# Shaping a minibinder for a Helcococcus PTS EIIB domain

A cysteine sits at the end of a strand, just before a short loop that turns into a helix. It marks the binding site on our target, a PTS EIIB type-2 domain-containing protein from Helcococcus.

Target sequence: MKVLVCCANGAGTSMFMAQKVKQALKDLNIEAEVKHTSLSEGKNTSRNYDLVVCSTAFEKNFEDVKKLGVKVIGIRNILSVDEIKMKASEAGL

Starting binder, 66 residues: PSEDVRDYVRQAQRLADAAARIAAGGSEDDDETEMIESVDFQGMSIAQVVSSLRADIRIALELDAS

Every structure and outcome here comes from computational prediction, not from an assay. Each candidate is compared with the parent sequence, the best design so far, and its changes carry forward only if it does better.

## Ser52→Asn

Once Ser52→Asn is introduced, the binder is predicted to become neither tighter nor weaker. In binder helix 3, serine hydrogen-bonds to the target loop at Asn9, Ala11 and Gly12. Asparagine keeps only the bond from its own backbone to Asn9, but rests against Ala11, which may compensate.

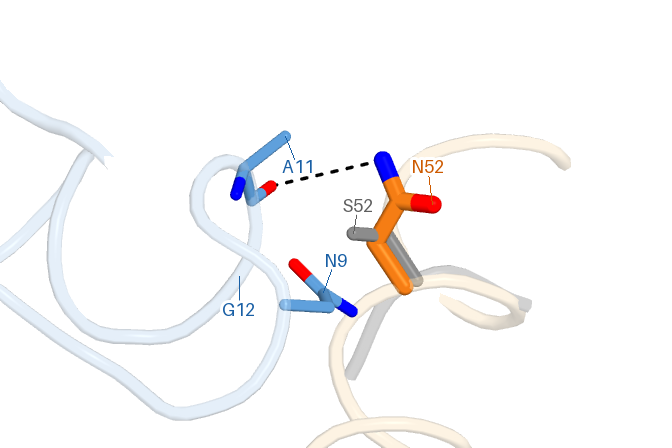
Ser52→Asn, with the old side chain gray, the new one orange, and target Asn9, Ala11 and Gly12 blue. Throughout, dashed lines are the polar contacts of just the one model drawn; the description keeps to bonds found in a majority of the models.

## Asp4→Asn/Val39→Trp/Met44→Phe/Asp56→Gln

Once Asp4→Asn/Val39→Trp/Met44→Phe/Asp56→Gln is in the sequence, affinity is expected to be lower. The new aromatic rings reach target Lys20 and Ala11. However, binder Asn4 leaves target Ala57, binder Met35 loses its packing, and binder Gln56 lacks aspartate's hydrogen bond to the target's Ala8 backbone. No single change can be blamed.

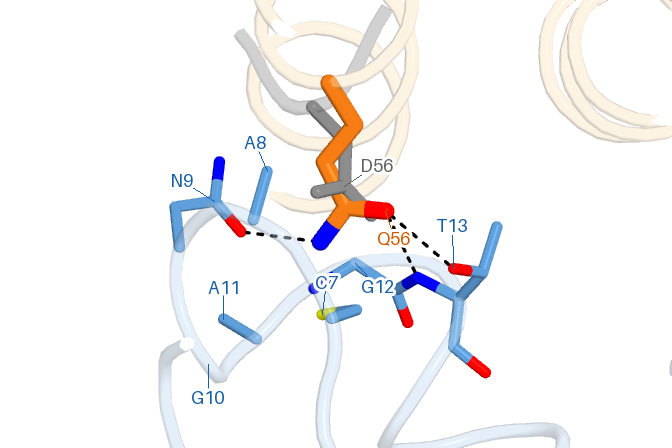
Asp56→Gln beside target Cys7 through Thr13.

## Glu3→Gln/Asp7→Glu/Phe41→Tyr/Ala60→Gly

Modelled binding after Glu3→Gln/Asp7→Glu/Phe41→Tyr/Ala60→Gly moves neither up nor down. Binder Gln3 stays peripheral, while Tyr41 preserves contact with target Met15 and Phe16. The binder's Glu7 gives up a salt bridge to target Arg76, and its Gly60 no longer meets target Phe58. New contacts from binder Tyr8 may offset these losses.

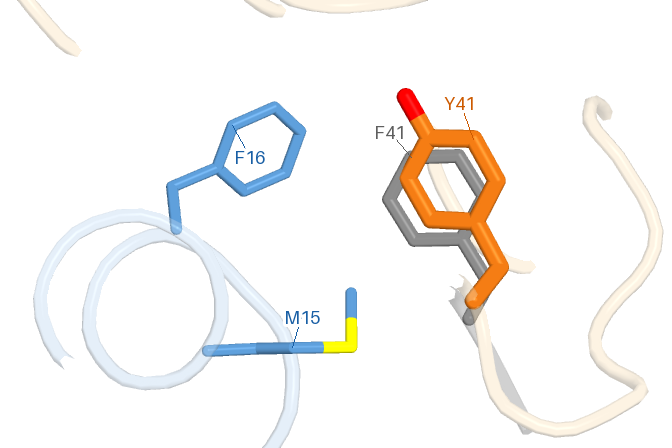
Phe41→Tyr with target Met15 and Phe16.

## Ile36→Val

The binder with Ile36→Val is expected to bind as avidly as the parent sequence. Either side chain reaches from binder helix 2 to target Phe16, so isoleucine's extra carbon appears dispensable.

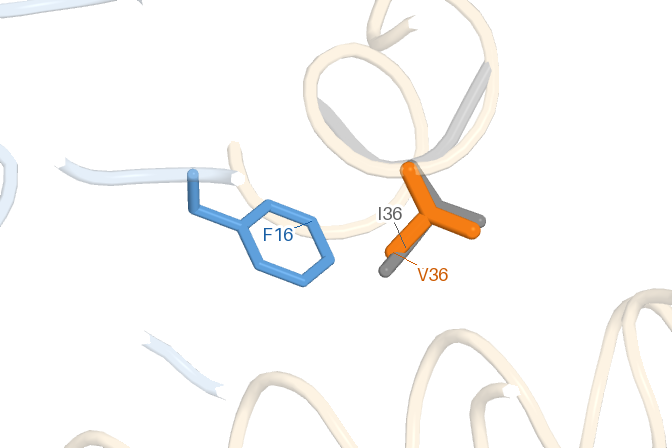
Ile36→Val next to target Phe16.

## Asp56→Tyr

The interface after Asp56→Tyr is predicted to be less stable. Aspartate, in binder helix 3, nestles beside target Cys7 and hydrogen-bonds to the Ala8 backbone and to both backbone and side chain of Thr13. Loops leading into helices often cradle anions this way. Tyrosine touches Asn9 and Thr13 without those bonds, probably because a large neutral ring cannot replace a compact carboxylate.

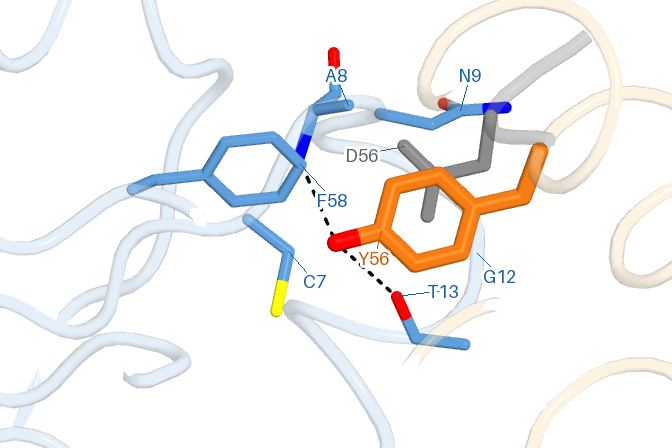
Asp56→Tyr among target Cys7, Ala8, Asn9, Gly12, Thr13 and Phe58.

## Met35→Asn/Val39→Ile

Once Met35→Asn/Val39→Ile is introduced, the design becomes a tighter binder in the prediction, and both changes carry forward. In binder helix 2, methionine lies against target Phe16 and Lys20, whereas asparagine hydrogen-bonds to Lys20 and touches Leu79. In the binder's loop, Ile39 keeps valine's partners, target Phe16 and Gln19. The backbone of binder Asp40 now bonds to Gln19, although binder Phe41 loses its packing. The added polar contacts may help, but neither change is tested alone.

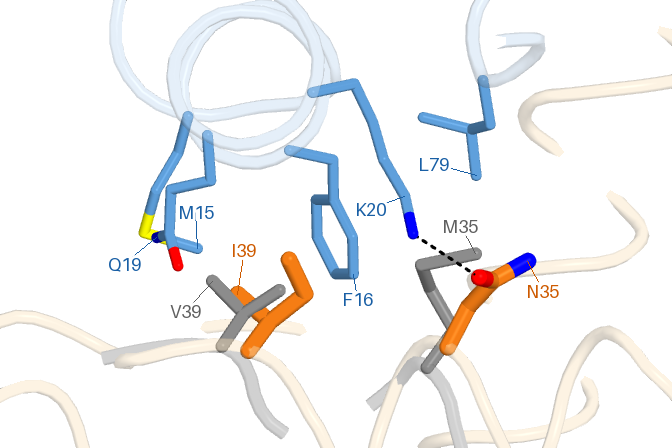
Met35→Asn/Val39→Ile with target Met15, Phe16, Gln19, Lys20 and Leu79.

## Asp4→Lys/Ile39→Tyr/Val49→Ala/Leu63→Lys

With Asp4→Lys/Ile39→Tyr/Val49→Ala/Leu63→Lys in the sequence, predicted affinity is essentially unchanged. Binder Tyr39 reaches target Lys20, which trades its bond with binder Asn35 for a salt bridge to binder Glu34. Binder Lys63 settles against target Leu39. Meanwhile, binder Lys4 loses target Thr56, and the small Ala49 gives up packing against target Met15 and Phe16. Gains and losses seem to cancel.

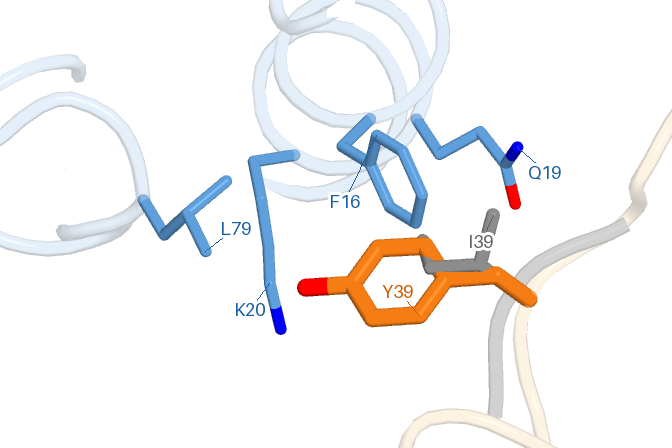
Ile39→Tyr with target Phe16, Gln19, Lys20 and Leu79.

## Ser52→Asn, alongside Asn35 and Ile39

Per the model, binding after Ser52→Asn moves upward, and this becomes the parent sequence. As before, asparagine trades serine's side-chain hydrogen bonds for contact with target Ala11, so the contacts do not explain the gain. Notice that a change judged neutral in one background can help in another.

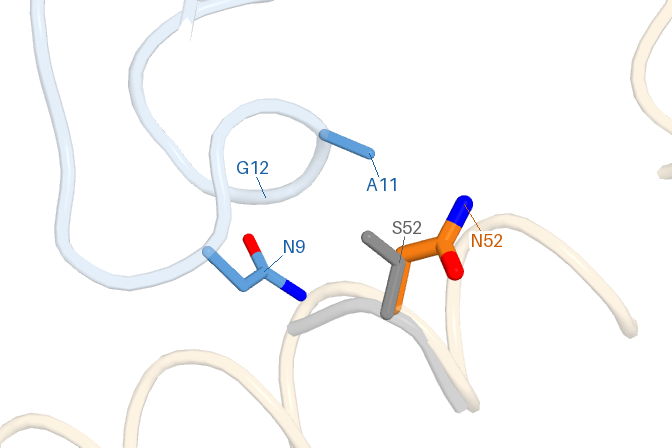
Ser52→Asn beside target Asn9, Ala11 and Gly12.

## Asp56→Arg

The binder with Asp56→Arg is expected to bind far less avidly than the parent sequence. Arginine touches only target Asn9 and makes none of aspartate's hydrogen bonds. A long cation is probably a poor match for a loop that seems arranged around a small anion.

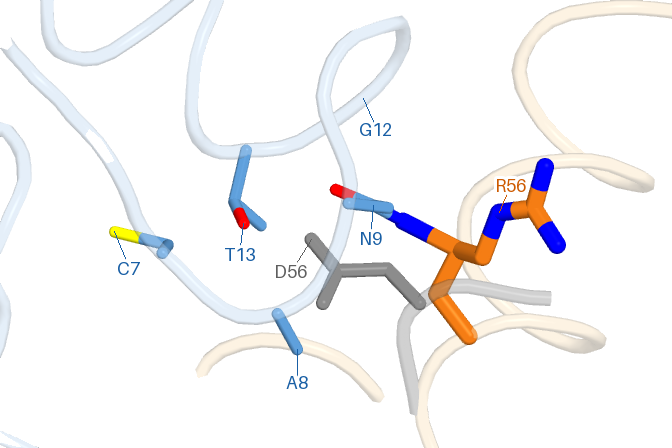
Asp56→Arg with target Cys7, Ala8, Asn9, Gly12 and Thr13.

## Tyr8→Ser

The modelled interface after Tyr8→Ser is much less stable. From binder helix 1, tyrosine fits among target Thr13, Ser55, Ala57, Phe58 and Ile78, and hydrogen-bonds to Thr13. Serine only grazes Ser55 and Ala57. It too has a hydroxyl, but presumably lacks the reach and bulk this pocket needs.

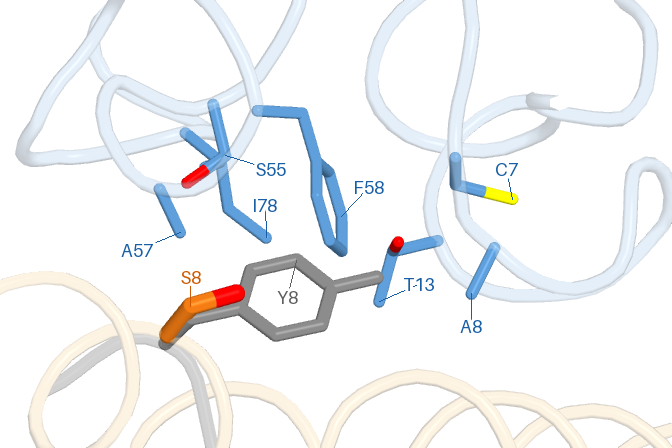
Tyr8→Ser among target Thr13, Ser55, Ala57, Phe58 and Ile78.

## Tyr8→Thr

Once Tyr8→Thr is introduced, the binder is predicted to become weaker. Threonine hydrogen-bonds to target Ser55, which may explain why it costs less than serine. Neither small residue reproduces the ring's broad packing, and tyrosine stays.

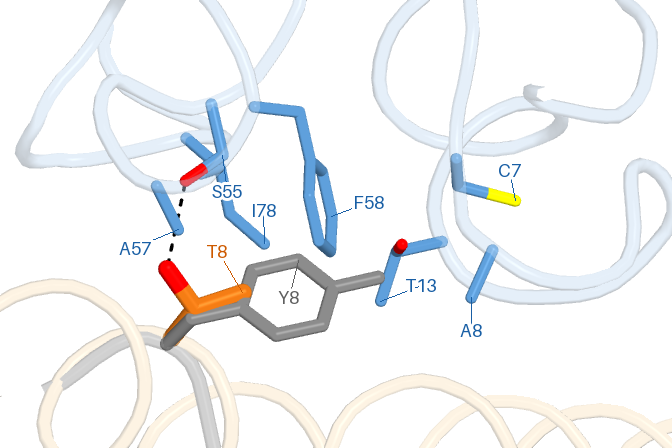
Tyr8→Thr among target Thr13, Ser55, Ala57, Phe58 and Ile78.

## Ile59→Arg

Once Ile59→Arg is in the sequence, computed affinity is higher, and the change is kept. In binder helix 3, arginine lies against target Ala8 and Asn9, just as isoleucine does. Binder Asp56 gains a hydrogen bond to the target's Asn9 backbone, while binder Gln42 loses one to target His36. A better-seated aspartate might contribute, but that bond also appears with both Tyr8 replacements, so it does not guarantee improvement.

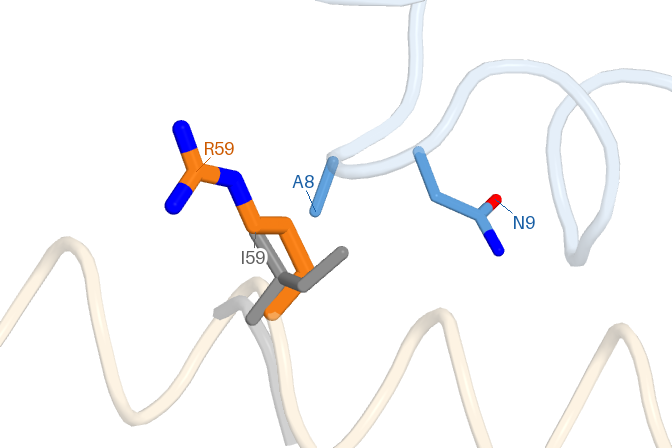
Ile59→Arg beside target Ala8 and Asn9.

## Glu3→Ala/Ala47→Arg/Val49→Ile/Ser66→Gln

Predicted binding after Glu3→Ala/Ala47→Arg/Val49→Ile/Ser66→Gln moves upward, and all four changes enter the parent sequence. Only position 49, in binder helix 3, touches the target steadily, meeting Met15 and Phe16 both before and after. Isoleucine may fill that space better, or the binder's reduced negative charge may matter. The contacts cannot assign the credit.

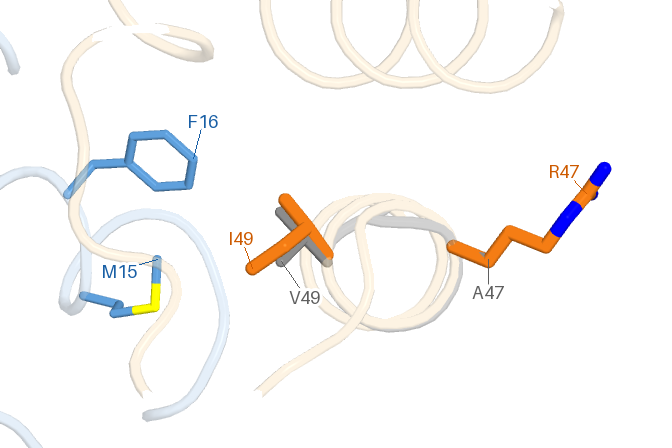
Val49→Ile and Ala47→Arg, with target Met15 and Phe16.

## Ala12→Gly

The binder with Ala12→Gly should, by prediction, bind as avidly as the parent sequence. This position in binder helix 1 only brushes target Thr13 either way, so removing its methyl group apparently costs little. Alanine stays.

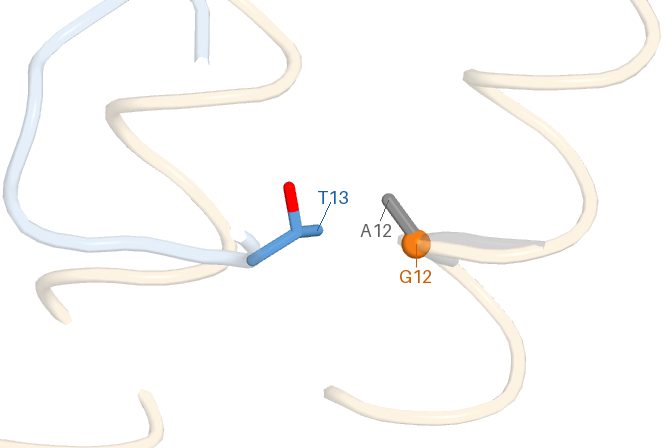
Ala12→Gly near target Thr13.

## Asp40→Thr/Ala55→Asn

The computed interface after Asp40→Thr/Ala55→Asn is less stable. Binder loop position 40 loses its backbone hydrogen bond to target Gln19, which bonds to binder Ser38 instead. Binder position 55 remains at the edge of target Asn9, but binder Arg59 loses contact with that residue. Threonine has the same backbone atoms as aspartate, so the lost bond suggests a shifted loop, though either change could be responsible.

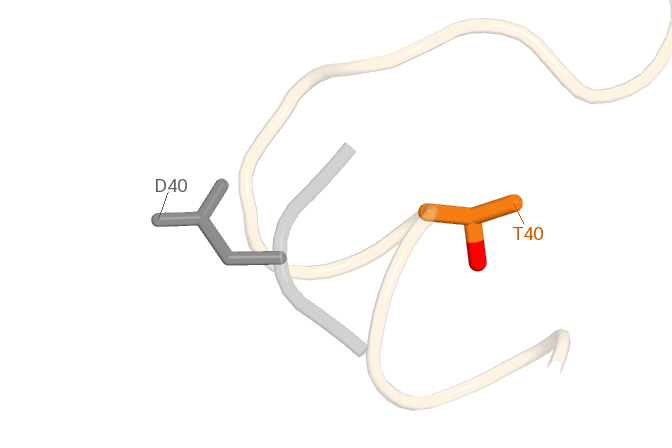
Asp40→Thr, with the old binder laid onto the new pose and no target residue near enough to draw.

## Asp4→Val/Gln11→Met/Ala12→Glu/Asp56→Glu

Once Asp4→Val/Gln11→Met/Ala12→Glu/Asp56→Glu is introduced, the binder is predicted to become far weaker. Binder Val4 still touches target Ala57, but Met11 cannot keep glutamine's hydrogen bonds to the target backbone at Arg76 and Ile78. Binder Glu12 now bonds to target Thr13, while binder Tyr8 and the lengthened acid at 56 both lose their bonds to it. Disrupting this network probably contributes, although the four effects cannot be separated.

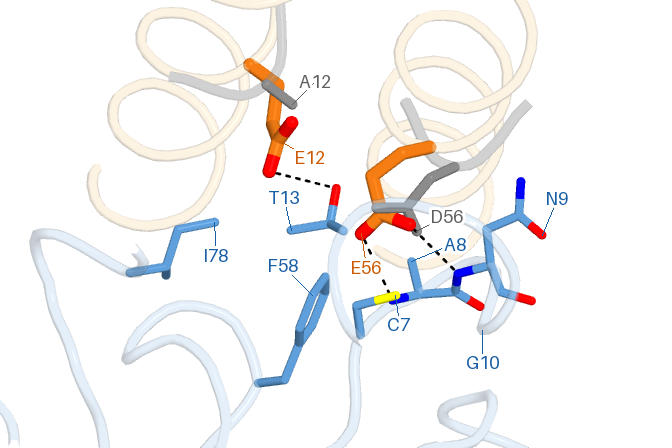
Asp56→Glu and Ala12→Glu, with target Cys7 through Gly10, Thr13, Phe58 and Ile78.

## The resulting design

The best design carries Glu3→Ala/Met35→Asn/Val39→Ile/Ala47→Arg/Val49→Ile/Ser52→Asn/Ile59→Arg/Ser66→Gln. Its predicted binding is far better than the starting binder's, and its interface is modelled with confidence.

Final sequence: PSADVRDYVRQAQRLADAAARIAAGGSEDDDETENIESIDFQGMSIRQIVSNLRADIRRALELDAQ

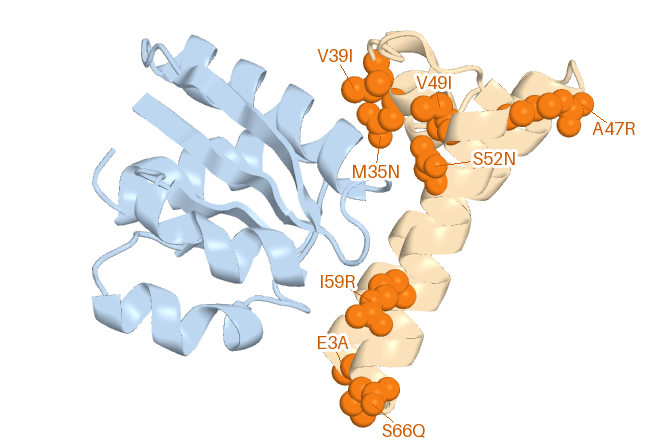
The final complex, with the target pale blue, the binder pale orange, and side chains that differ from the start as orange spheres.

## What this target wants

The predictions favor two anchors on the binder. One is a compact aspartate at 56, hydrogen-bonded into the loop after target Cys7. The other is tyrosine at 8, filling the neighboring pocket and bonding to target Thr13. Nearby, binder Gln11 bonds to the target backbone, and binder Asp7 pairs with target Arg76.

Around target Met15 and Phe16, the favored surface is nonpolar: binder Leu15, Ile36, Ile39, Met44, Ile49 and Leu53, with valine tolerated at 36. Polar side chains suit the margins, with binder Asn35 at target Lys20 and binder Asn52 and Arg59 along the target loop. Support for Asn35, Ile39 and Ile49 comes only from combined changes, and the benefit of Asn52 depends on its background.

The predictions argue against bulky or positive residues at binder position 56 and small ones at 8. More tentatively, they disfavor combinations that strip away the backbone bond from binder Asp40, remove the bonds made by binder Gln11, or rearrange the partners of target Thr13.